# Substitutions in a minibinder against a bacterial N-acetyltransferase

The target was 2,3,4,5-tetrahydropyridine-2,6-dicarboxylate N-acetyltransferase from Gammaproteobacteria, possibly a single domain of the enzyme.

Target sequence: MAKLLIMLGAGGHASVLMDMLKRLGLELHAVVSPDRIPSTSLLSGITRIETDELLVNHYSPDQVVLVNGVGSMPGHDVQKKLFLSYSELGYCFLNVVSPQALVSEHVKLGMGVQIMAGAIVQTGAKIGNNSIINSGAIVEHDCIIGSHNHVAPGATLSGGVVTGSSVHIGTGANVIQNITIGDSAIIGAGTTLVKNVGAGQRVIPSAMRFLS

Starting minibinder, 68 residues: STVERIERILRESKNAKEFIDRAADASAAEVREALRRVGPGQFRHILDAWFQIILGASASESLSDWLN

In silico complex, binder last:
Amino acid sequence: MAKLLIMLGAGGHASVLMDMLKRLGLELHAVVSPDRIPSTSLLSGITRIETDELLVNHYSPDQVVLVNGVGSMPGHDVQKKLFLSYSELGYCFLNVVSPQALVSEHVKLGMGVQIMAGAIVQTGAKIGNNSIINSGAIVEHDCIIGSHNHVAPGATLSGGVVTGSSVHIGTGANVIQNITIGDSAIIGAGTTLVKNVGAGQRVIPSAMRFLS
Amino acid sequence: STVERIERILRESKNAKEFIDRAADASAAEVREALRRVGPGQFRHILDAWFQIILGASASESLSDWLN
Repeated sequence: MAKLLIMLGAGGHASVLMDMLKRLGLELHAVVSPDRIPSTSLLSGITRIETDELLVNHYSPDQVVLVNGVGSMPGHDVQKKLFLSYSELGYCFLNVVSPQALVSEHVKLGMGVQIMAGAIVQTGAKIGNNSIINSGAIVEHDCIIGSHNHVAPGATLSGGVVTGSSVHIGTGANVIQNITIGDSAIIGAGTTLVKNVGAGQRVIPSAMRFLS
Repeated sequence: STVERIERILRESKNAKEFIDRAADASAAEVREALRRVGPGQFRHILDAWFQIILGASASESLSDWLN
């Protein structure tokens, strides 16, 4: 029997995913949100489940596939915690791949991977559980992306880049070939990364200079 | 053949729902055989959805692993 789709969260990221699900022809059965859903939202009119407890009490893991609609933010672990807690209970997360993404057939995806419109994921790449390859991002050949990563919009990872878990690669960042980025590292927006980054490090781009 | 029909359905489907509906009478083995022949190619967005929603694939089995 086909599983029912339930979205976790109802914010901006959830709306982007809802638009993608519509393009895939997939119907969302319910959304989990403690807040009322504005009438202007794409999620308006969808059955609302107020809490995670209510979802678990009414739906067993074999009845549903989850979509993690909570956006990934650097230094925040809510999105990761949701994935882990539901996975521990046996629930599975849908891989949501945009029809406007280019993903090689030789790419290995984990569970709950999200690949947004305009993203490119090249041959030999591996994308870990609950990771987001955001709009227009490029993951070149043979990259190994850990779990709970966010490759933010427009970021470019050259060939052979390896990341640990819970890494954030900021909007428009560029990472040269064969760089290693340790667990929980944060690469600031617009950074051109040319050296390996250790676990927990936060890298920011050079300060702007004014010449006169 | 059934495999050839599945290949045609995949190429003609405009979204995941259409593939799911049109391939509903095919077995998992028949779909697997067709995909091994043509590859998931440009249809990853359709096939991941089908694999997880219809086959109910677990967190421990990716589409790529299932095809090999």

The site consisted mostly of target loops, which offered exposed backbone for hydrogen bonding beside hydrophobic side chains. In the binder's fourth helix, Ile53 lay against target Ala2, Leu5, Leu26 and Leu94, while Arg44, His45, Asp48 and Gln52 met residues between target Phe93 and Leu109. Binder residues 15 to 17 held target Leu24, and the binder's fifth helix reached target Val107 and Lys108.

Every structure and every effect on binding described here was computed rather than measured. Each variant was made from, and compared with, the best design so far, called the template.

## 1. Glu30 to Asp

Changing Glu30 to Asp, in the binder's third helix, was predicted to impair binding. Neither side chain kept a steady contact with the target. Elsewhere, binder Ala16 lost its packing against target Leu24, binder Lys17 lost its backbone hydrogen bond to that leucine, and binder His45 left target Val97. The contacts did not reveal how shortening residue 30 led to these losses.

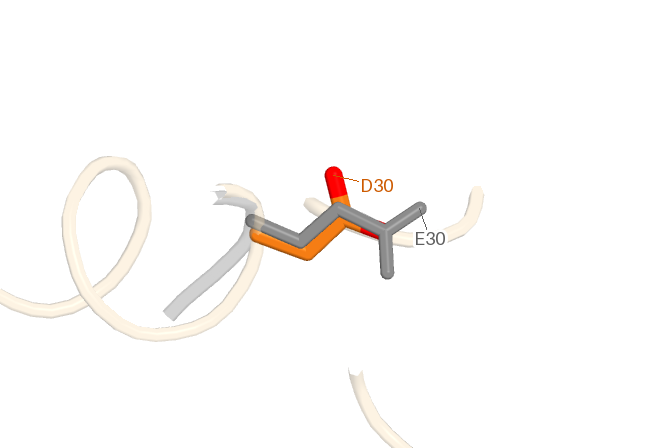
Glu30 to Asp, with the old binder laid onto the new pose, the old side chain gray and the new one orange; target residues, blue in close-ups, are too distant to appear. In every panel, a dashed line is a polar contact in that particular model; a bond that most other predictions lack is treated as absent in the text.

## 2. Gly39 to Lys

With Gly39 changed to Lys, predicted affinity decreased sharply. This binder loop glycine had only grazed target Glu105. A lysine might seem a natural partner for that acid, but the variant could not be placed reliably on the target, leaving no contacts to explain the result.

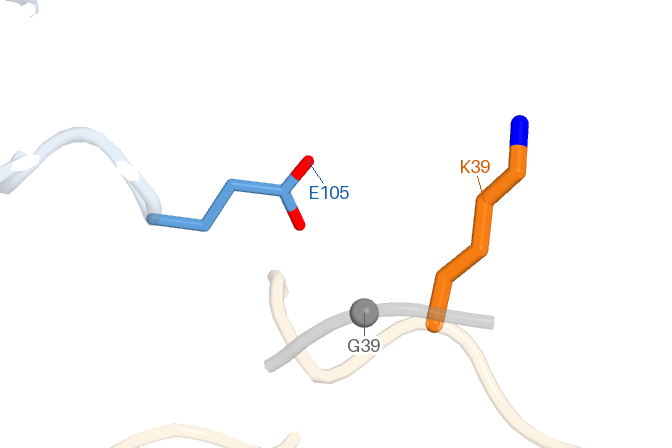
Gly39 to Lys, with target Glu105.

## 3. Asp48 to Arg

The substitution of Asp48 to Arg, in the fourth helix, was predicted to impair binding severely. The aspartate had rested against target Asn95, whereas the arginine variant gave no trustworthy complex. A long, positive side chain may have been hard to accommodate in place of a short, negative one. The starting design remained the template.

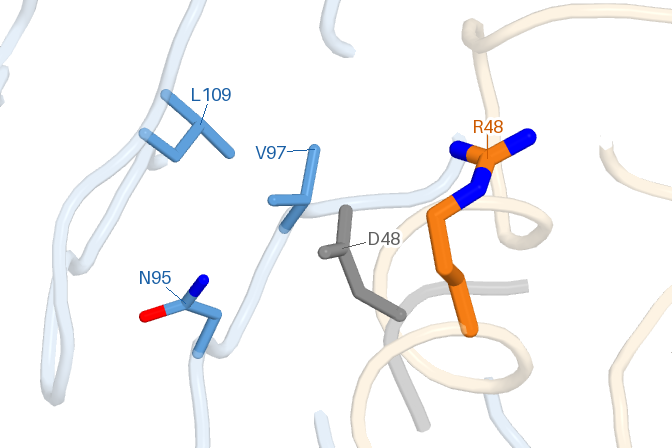
Asp48 to Arg, with target Asn95, Val97 and Leu109.

## 4. Gln52 to Asn

Predicted affinity increased when Gln52, also in the fourth helix, was changed to Asn. Glutamine had hydrogen bonded to the backbone of target Phe93 and Asn95. Asparagine, shorter by one methylene group, kept the Asn95 bond and the packing against target Leu94.

New hydrogen bonds also appeared from binder Asp48 to target Asn95 and from binder Arg44 to the backbone of target Ser104. The shorter amide may have let the whole helix settle more favorably, outweighing the local loss. This variant became the template.

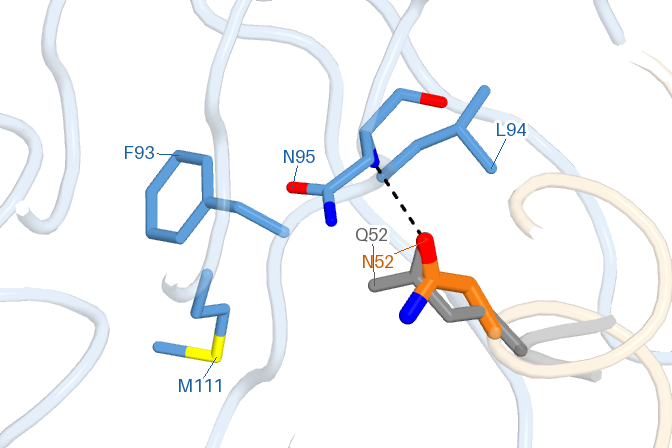
Gln52 to Asn, with target Phe93, Leu94, Asn95 and Met111.

## 5. Ala16 to Ile, Lys17 to Leu and Gly56 to Glu

Together, Ala16 to Ile, Lys17 to Leu and Gly56 to Glu were predicted to impair binding greatly. In the binder's second helix, Ala16 and Lys17 had made backbone hydrogen bonds with target Leu24, while loop residue Gly56 had lightly touched target Lys3. No reliable pose emerged for the variant. Added bulk at position 16 or 56 could have obstructed a close approach, but no single substitution could be blamed.

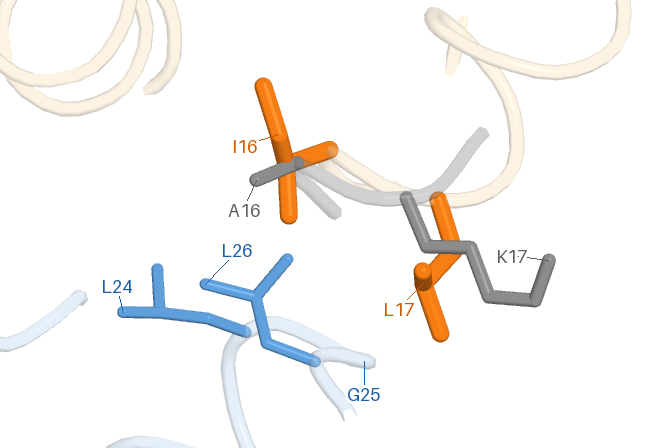
Ala16 to Ile and Lys17 to Leu, laid onto the template's pose, with target Leu24, Gly25 and Leu26.

## 6. Ile53 to Leu

Changing Ile53 to Leu decreased predicted affinity. Leucine preserved this fourth-helix position's backbone hydrogen bond with target Lys3 and its packing against target Leu26 and Leu94, but exchanged target Ala2 and Leu5 for Val65. Binder Ala16 also lost contact with target Leu26. Since the two side chains are isomers, shape was the likely cause: isoleucine branches nearer the backbone and apparently fitted this patch better. Ile53 stayed.

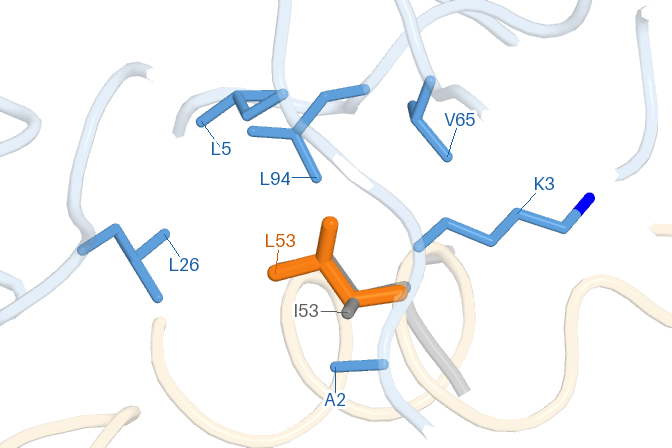
Ile53 to Leu, with target Ala2, Lys3, Leu5, Leu26, Val65 and Leu94.

## 7. Ile54 to Met, Ala57 to Gly and Ser64 to Asp

The combination of Ile54 to Met, Ala57 to Gly and Ser64 to Asp was predicted to improve binding. In the fourth helix, Met54 touched target Ala2 as isoleucine had, and loop residue 57 traded a marginal contact with target Cys92 for one with Lys3. In the fifth helix, Asp64 stayed against target Lys108, a plausible match for its negative charge, and hydrogen bonded to the backbone of target Leu109 instead of Val107.

Binder Gly56 gained a hydrogen bond to target Lys3, and binder Ser62 engaged target Gly110 and the Leu109 backbone, while contacts with target Ser104 and Glu105 were lost. A better seated binder loop may explain the gain, though the substitutions' separate shares were unknown. All three entered the template.

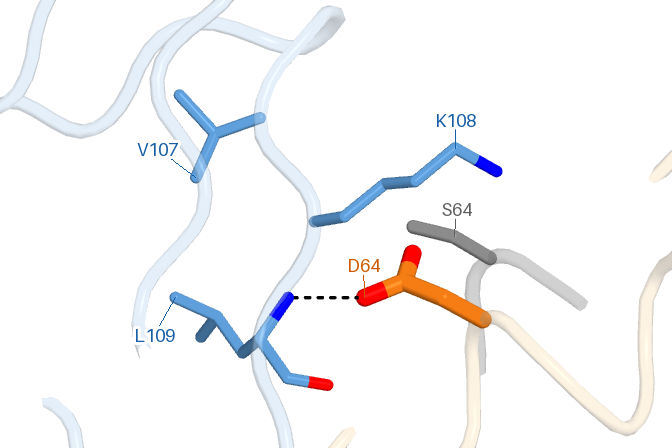
Ser64 to Asp, with target Val107, Lys108 and Leu109.

## 8. Asn52 to Leu

A large decrease in predicted affinity followed the change of Asn52 to Leu. Leucine found hydrophobic partners in target Val65, Leu94 and Met111, but could not reproduce asparagine's hydrogen bond to the backbone of target Asn95. Extra packing seemed a poor exchange for satisfying that polar backbone, and Asn52 was retained.

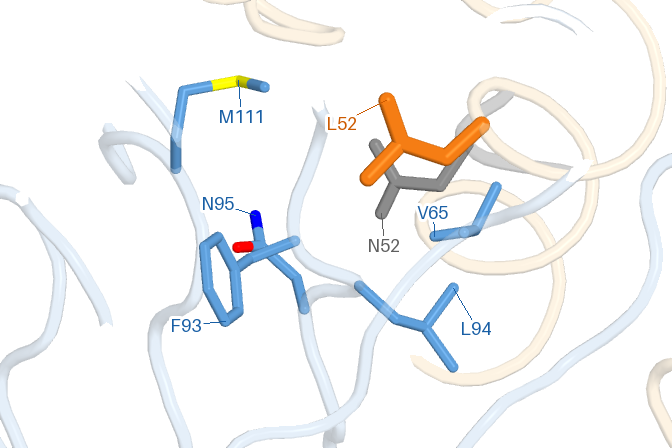
Asn52 to Leu, with target Val65, Phe93, Leu94, Asn95 and Met111.

## 9. Pro40 to Leu

Changing Pro40 to Leu, in the loop before the fourth helix, increased predicted affinity. Proline had no lasting target contact in this template, and leucine only brushed target Glu105. However, binder Arg44 gained packing against target Val103. The benefit may have been indirect, with removal of proline's rigid ring letting the neighboring helix adjust. Leu40 was carried forward.

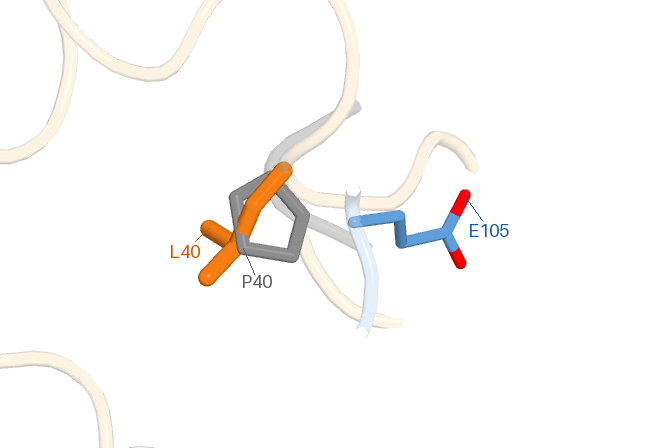
Pro40 to Leu, with target Glu105.

## 10. Asp48 to Leu

Asp48 to Leu was predicted to impair binding strongly. Leucine lay against target Asn95 and Val97 but lacked aspartate's hydrogen bond to Asn95. Binder Arg44 left target Val97 and Leu109 and, along with binder Gly41, bonded to target Glu105. Binder Ser62 lost its bond to target Leu109. Leucine may have displaced the arginine from a favorable position, and the template kept Asp48.

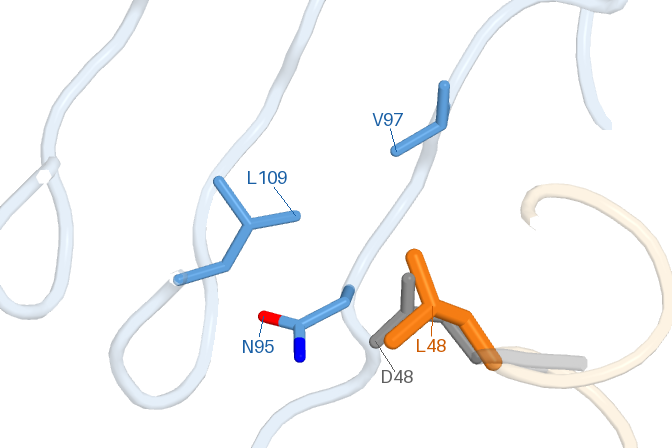
Asp48 to Leu, with target Asn95, Val97 and Leu109.

## 11. Gly39 to Arg

Predicted affinity was essentially unchanged by Gly39 to Arg. Arginine made fuller contact with target Glu105 than glycine had, but formed no salt bridge, and it was not adopted. Its tolerance argued against a simple ban on long, positive side chains here. Lysine had been tried in an earlier template that still held Pro40, so context may have mattered.

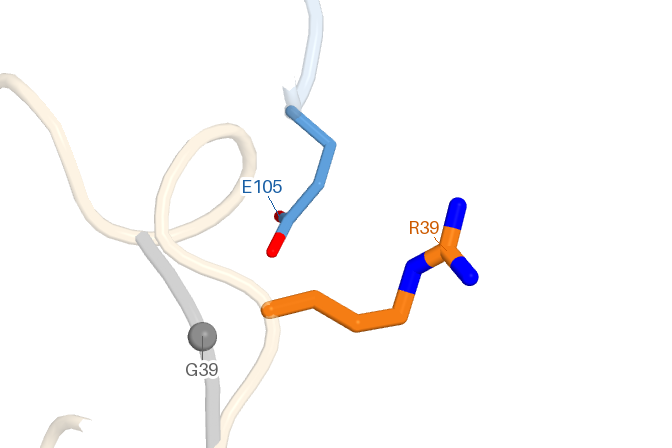
Gly39 to Arg, with target Glu105.

## 12. Asn52 to Trp, Ile53 to Tyr and Asp65 to Glu

Combining Asn52 to Trp, Ile53 to Tyr and Asp65 to Glu greatly decreased predicted affinity. Tryptophan spread over target Cys92, Leu94, Asn95 and Met111 without the hydrogen bond to the Asn95 backbone. Tyrosine added a bond to the backbone of target Lys3 but exchanged target Leu94 for Val65. Binder residue 65 lost its faint contact with target Lys108, and binder Ser62 its bond to target Leu109.

The missing bond at position 52 echoed the leucine variant there, although any of the three substitutions could have contributed. None was kept.

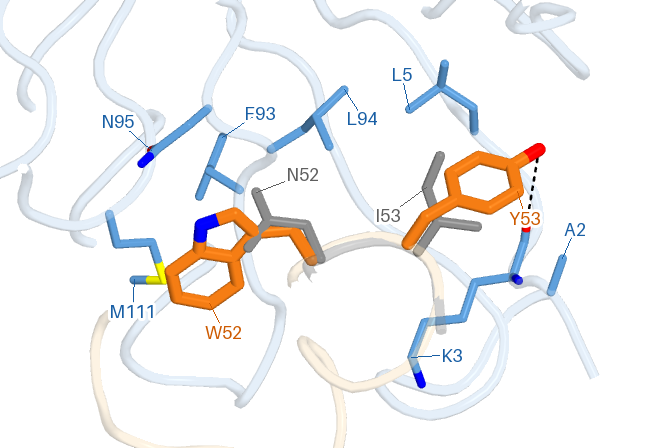
Asn52 to Trp and Ile53 to Tyr, with target residues including Lys3, Leu5, Leu94, Asn95 and Met111.

## 13. Asp48 to Gln

Changing Asp48 to Gln left predicted affinity about the same. Like leucine, glutamine touched target Asn95 and Val97 without the hydrogen bond to Asn95, so losing that bond could not alone explain leucine's penalty. Binder Arg44 again left target Val97, and binder Ser62 lost its contacts with target Leu109 and Gly110.

This time, however, Arg44 stayed against target Leu109. That retained packing, or glutamine's polarity, may have made the difference. Asp48 remained in the template.

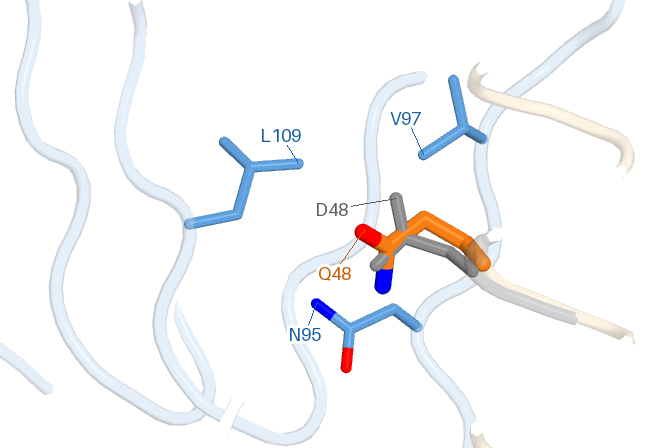
Asp48 to Gln, with target Asn95, Val97 and Leu109.

## 14. Ser62 to Asp

The loop substitution Ser62 to Asp was predicted to impair binding. Aspartate formed a salt bridge with target Lys108 in place of serine's contacts with target Gly110 and the Leu109 backbone. Binder Arg44 also lost its hydrogen bond to the backbone of target Val107. Because the serine contacts had vanished without cost in the previous variant, the disturbance of Arg44 or the added charge seemed a likelier cause. Ser62 stayed.

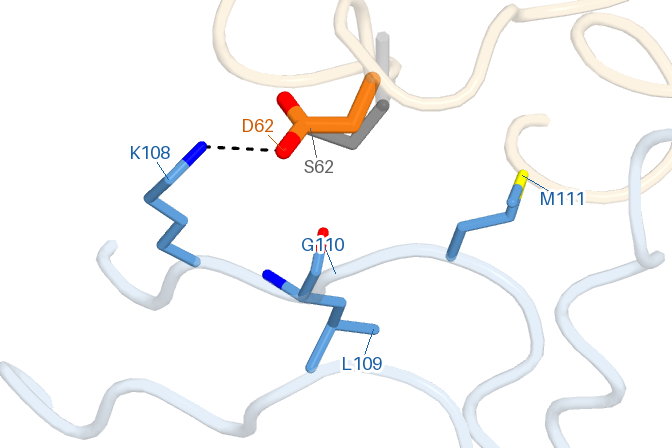
Ser62 to Asp, with target Lys108, Leu109, Gly110 and Met111.

## 15. Glu61 to Leu

Glu61 to Leu had no clear effect on predicted affinity. Both side chains at this binder loop position only skimmed target Met111, probably too loosely for added hydrophobicity to matter. The template was unchanged.

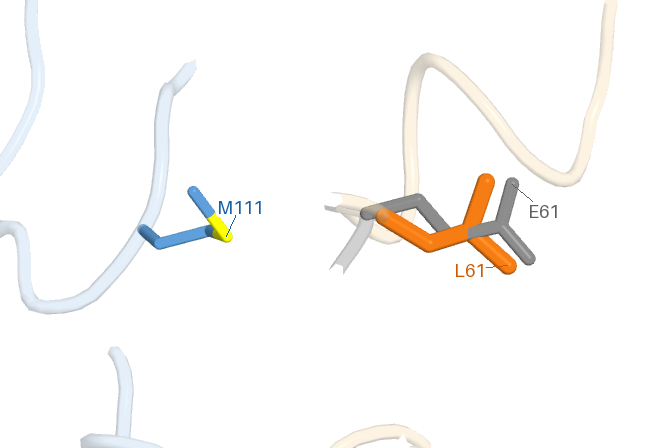
Glu61 to Leu, with target Met111.

## 16. Leu40 to Lys, His45 to Ser and Asp64 to Thr

With Leu40 to Lys, His45 to Ser and Asp64 to Thr, predicted affinity decreased steeply. In the fourth helix, His45 had spanned target Leu24, Val97 and Pro99, whereas the smaller serine reached only Val97. The backbone of binder Lys40 bonded to target Glu105, and binder Thr64 bonded to the backbone of target Val107 rather than Leu109.

Binder Gly56 and Ser62 lost their hydrogen bonds to the target, and gains such as binder Ala59 against target Met111 did not compensate. Reduced packing at position 45 was a plausible contributor, but was never tested alone. The variant was set aside.

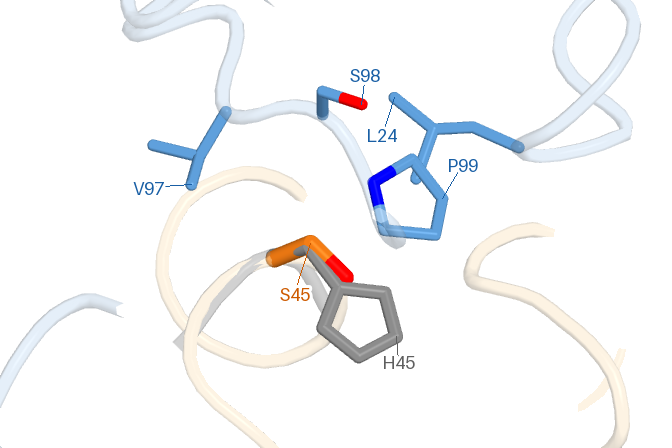
His45 to Ser, with target Leu24, Val97, Ser98 and Pro99.

## The final design and what the target wants

The best design was variant 9, which carried Pro40 to Leu, Gln52 to Asn, Ile54 to Met, Ala57 to Gly and Ser64 to Asp. Its predicted affinity was far higher than that of the starting design, and its interface was modelled with confidence.

Final sequence: STVERIERILRESKNAKEFIDRAADASAAEVREALRRVGLGQFRHILDAWFNIMLGGSASESLDDWLN

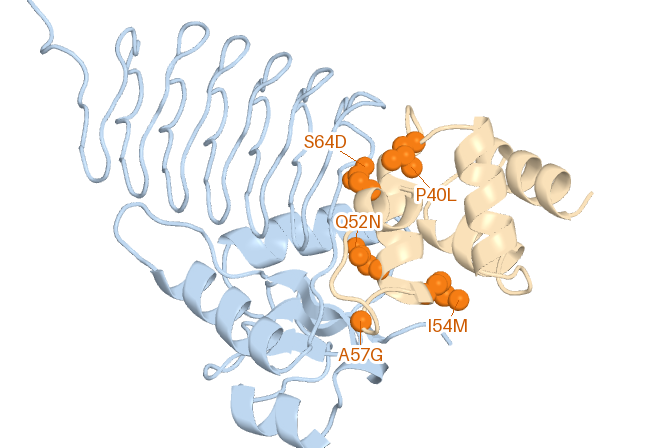
The final complex, with the target pale blue, the binder pale orange and side chains that differ from the start as orange spheres.

The predictions favored an interface carried by the binder's fourth helix, pairing fitted hydrophobic packing with hydrogen bonds to the target's loop backbone. They preferred a short amide at position 52 for the backbone of target Asn95, isoleucine over leucine at 53 for the patch around target Leu5 and Leu26, and aspartate or glutamine at 48. Binder Arg44 and His45 made broad contacts that appeared worth preserving, although neither was varied alone.

Around that helix, the favored design kept binder Ala16 and Lys17 against target Leu24, had leucine rather than proline at 40, and carried Met54, Gly57 and Asp64 as a set. The predictions disfavored leucine at 48 or 52, arginine at 48, aspartate at 62, and the combination that put large aromatic rings at 52 and 53. They also disfavored aspartate at 30 and lysine at 39, for unclear reasons. A new hydrophobic contact or salt bridge was no guarantee of higher predicted affinity, and had to be weighed against what changed across the rest of the interface.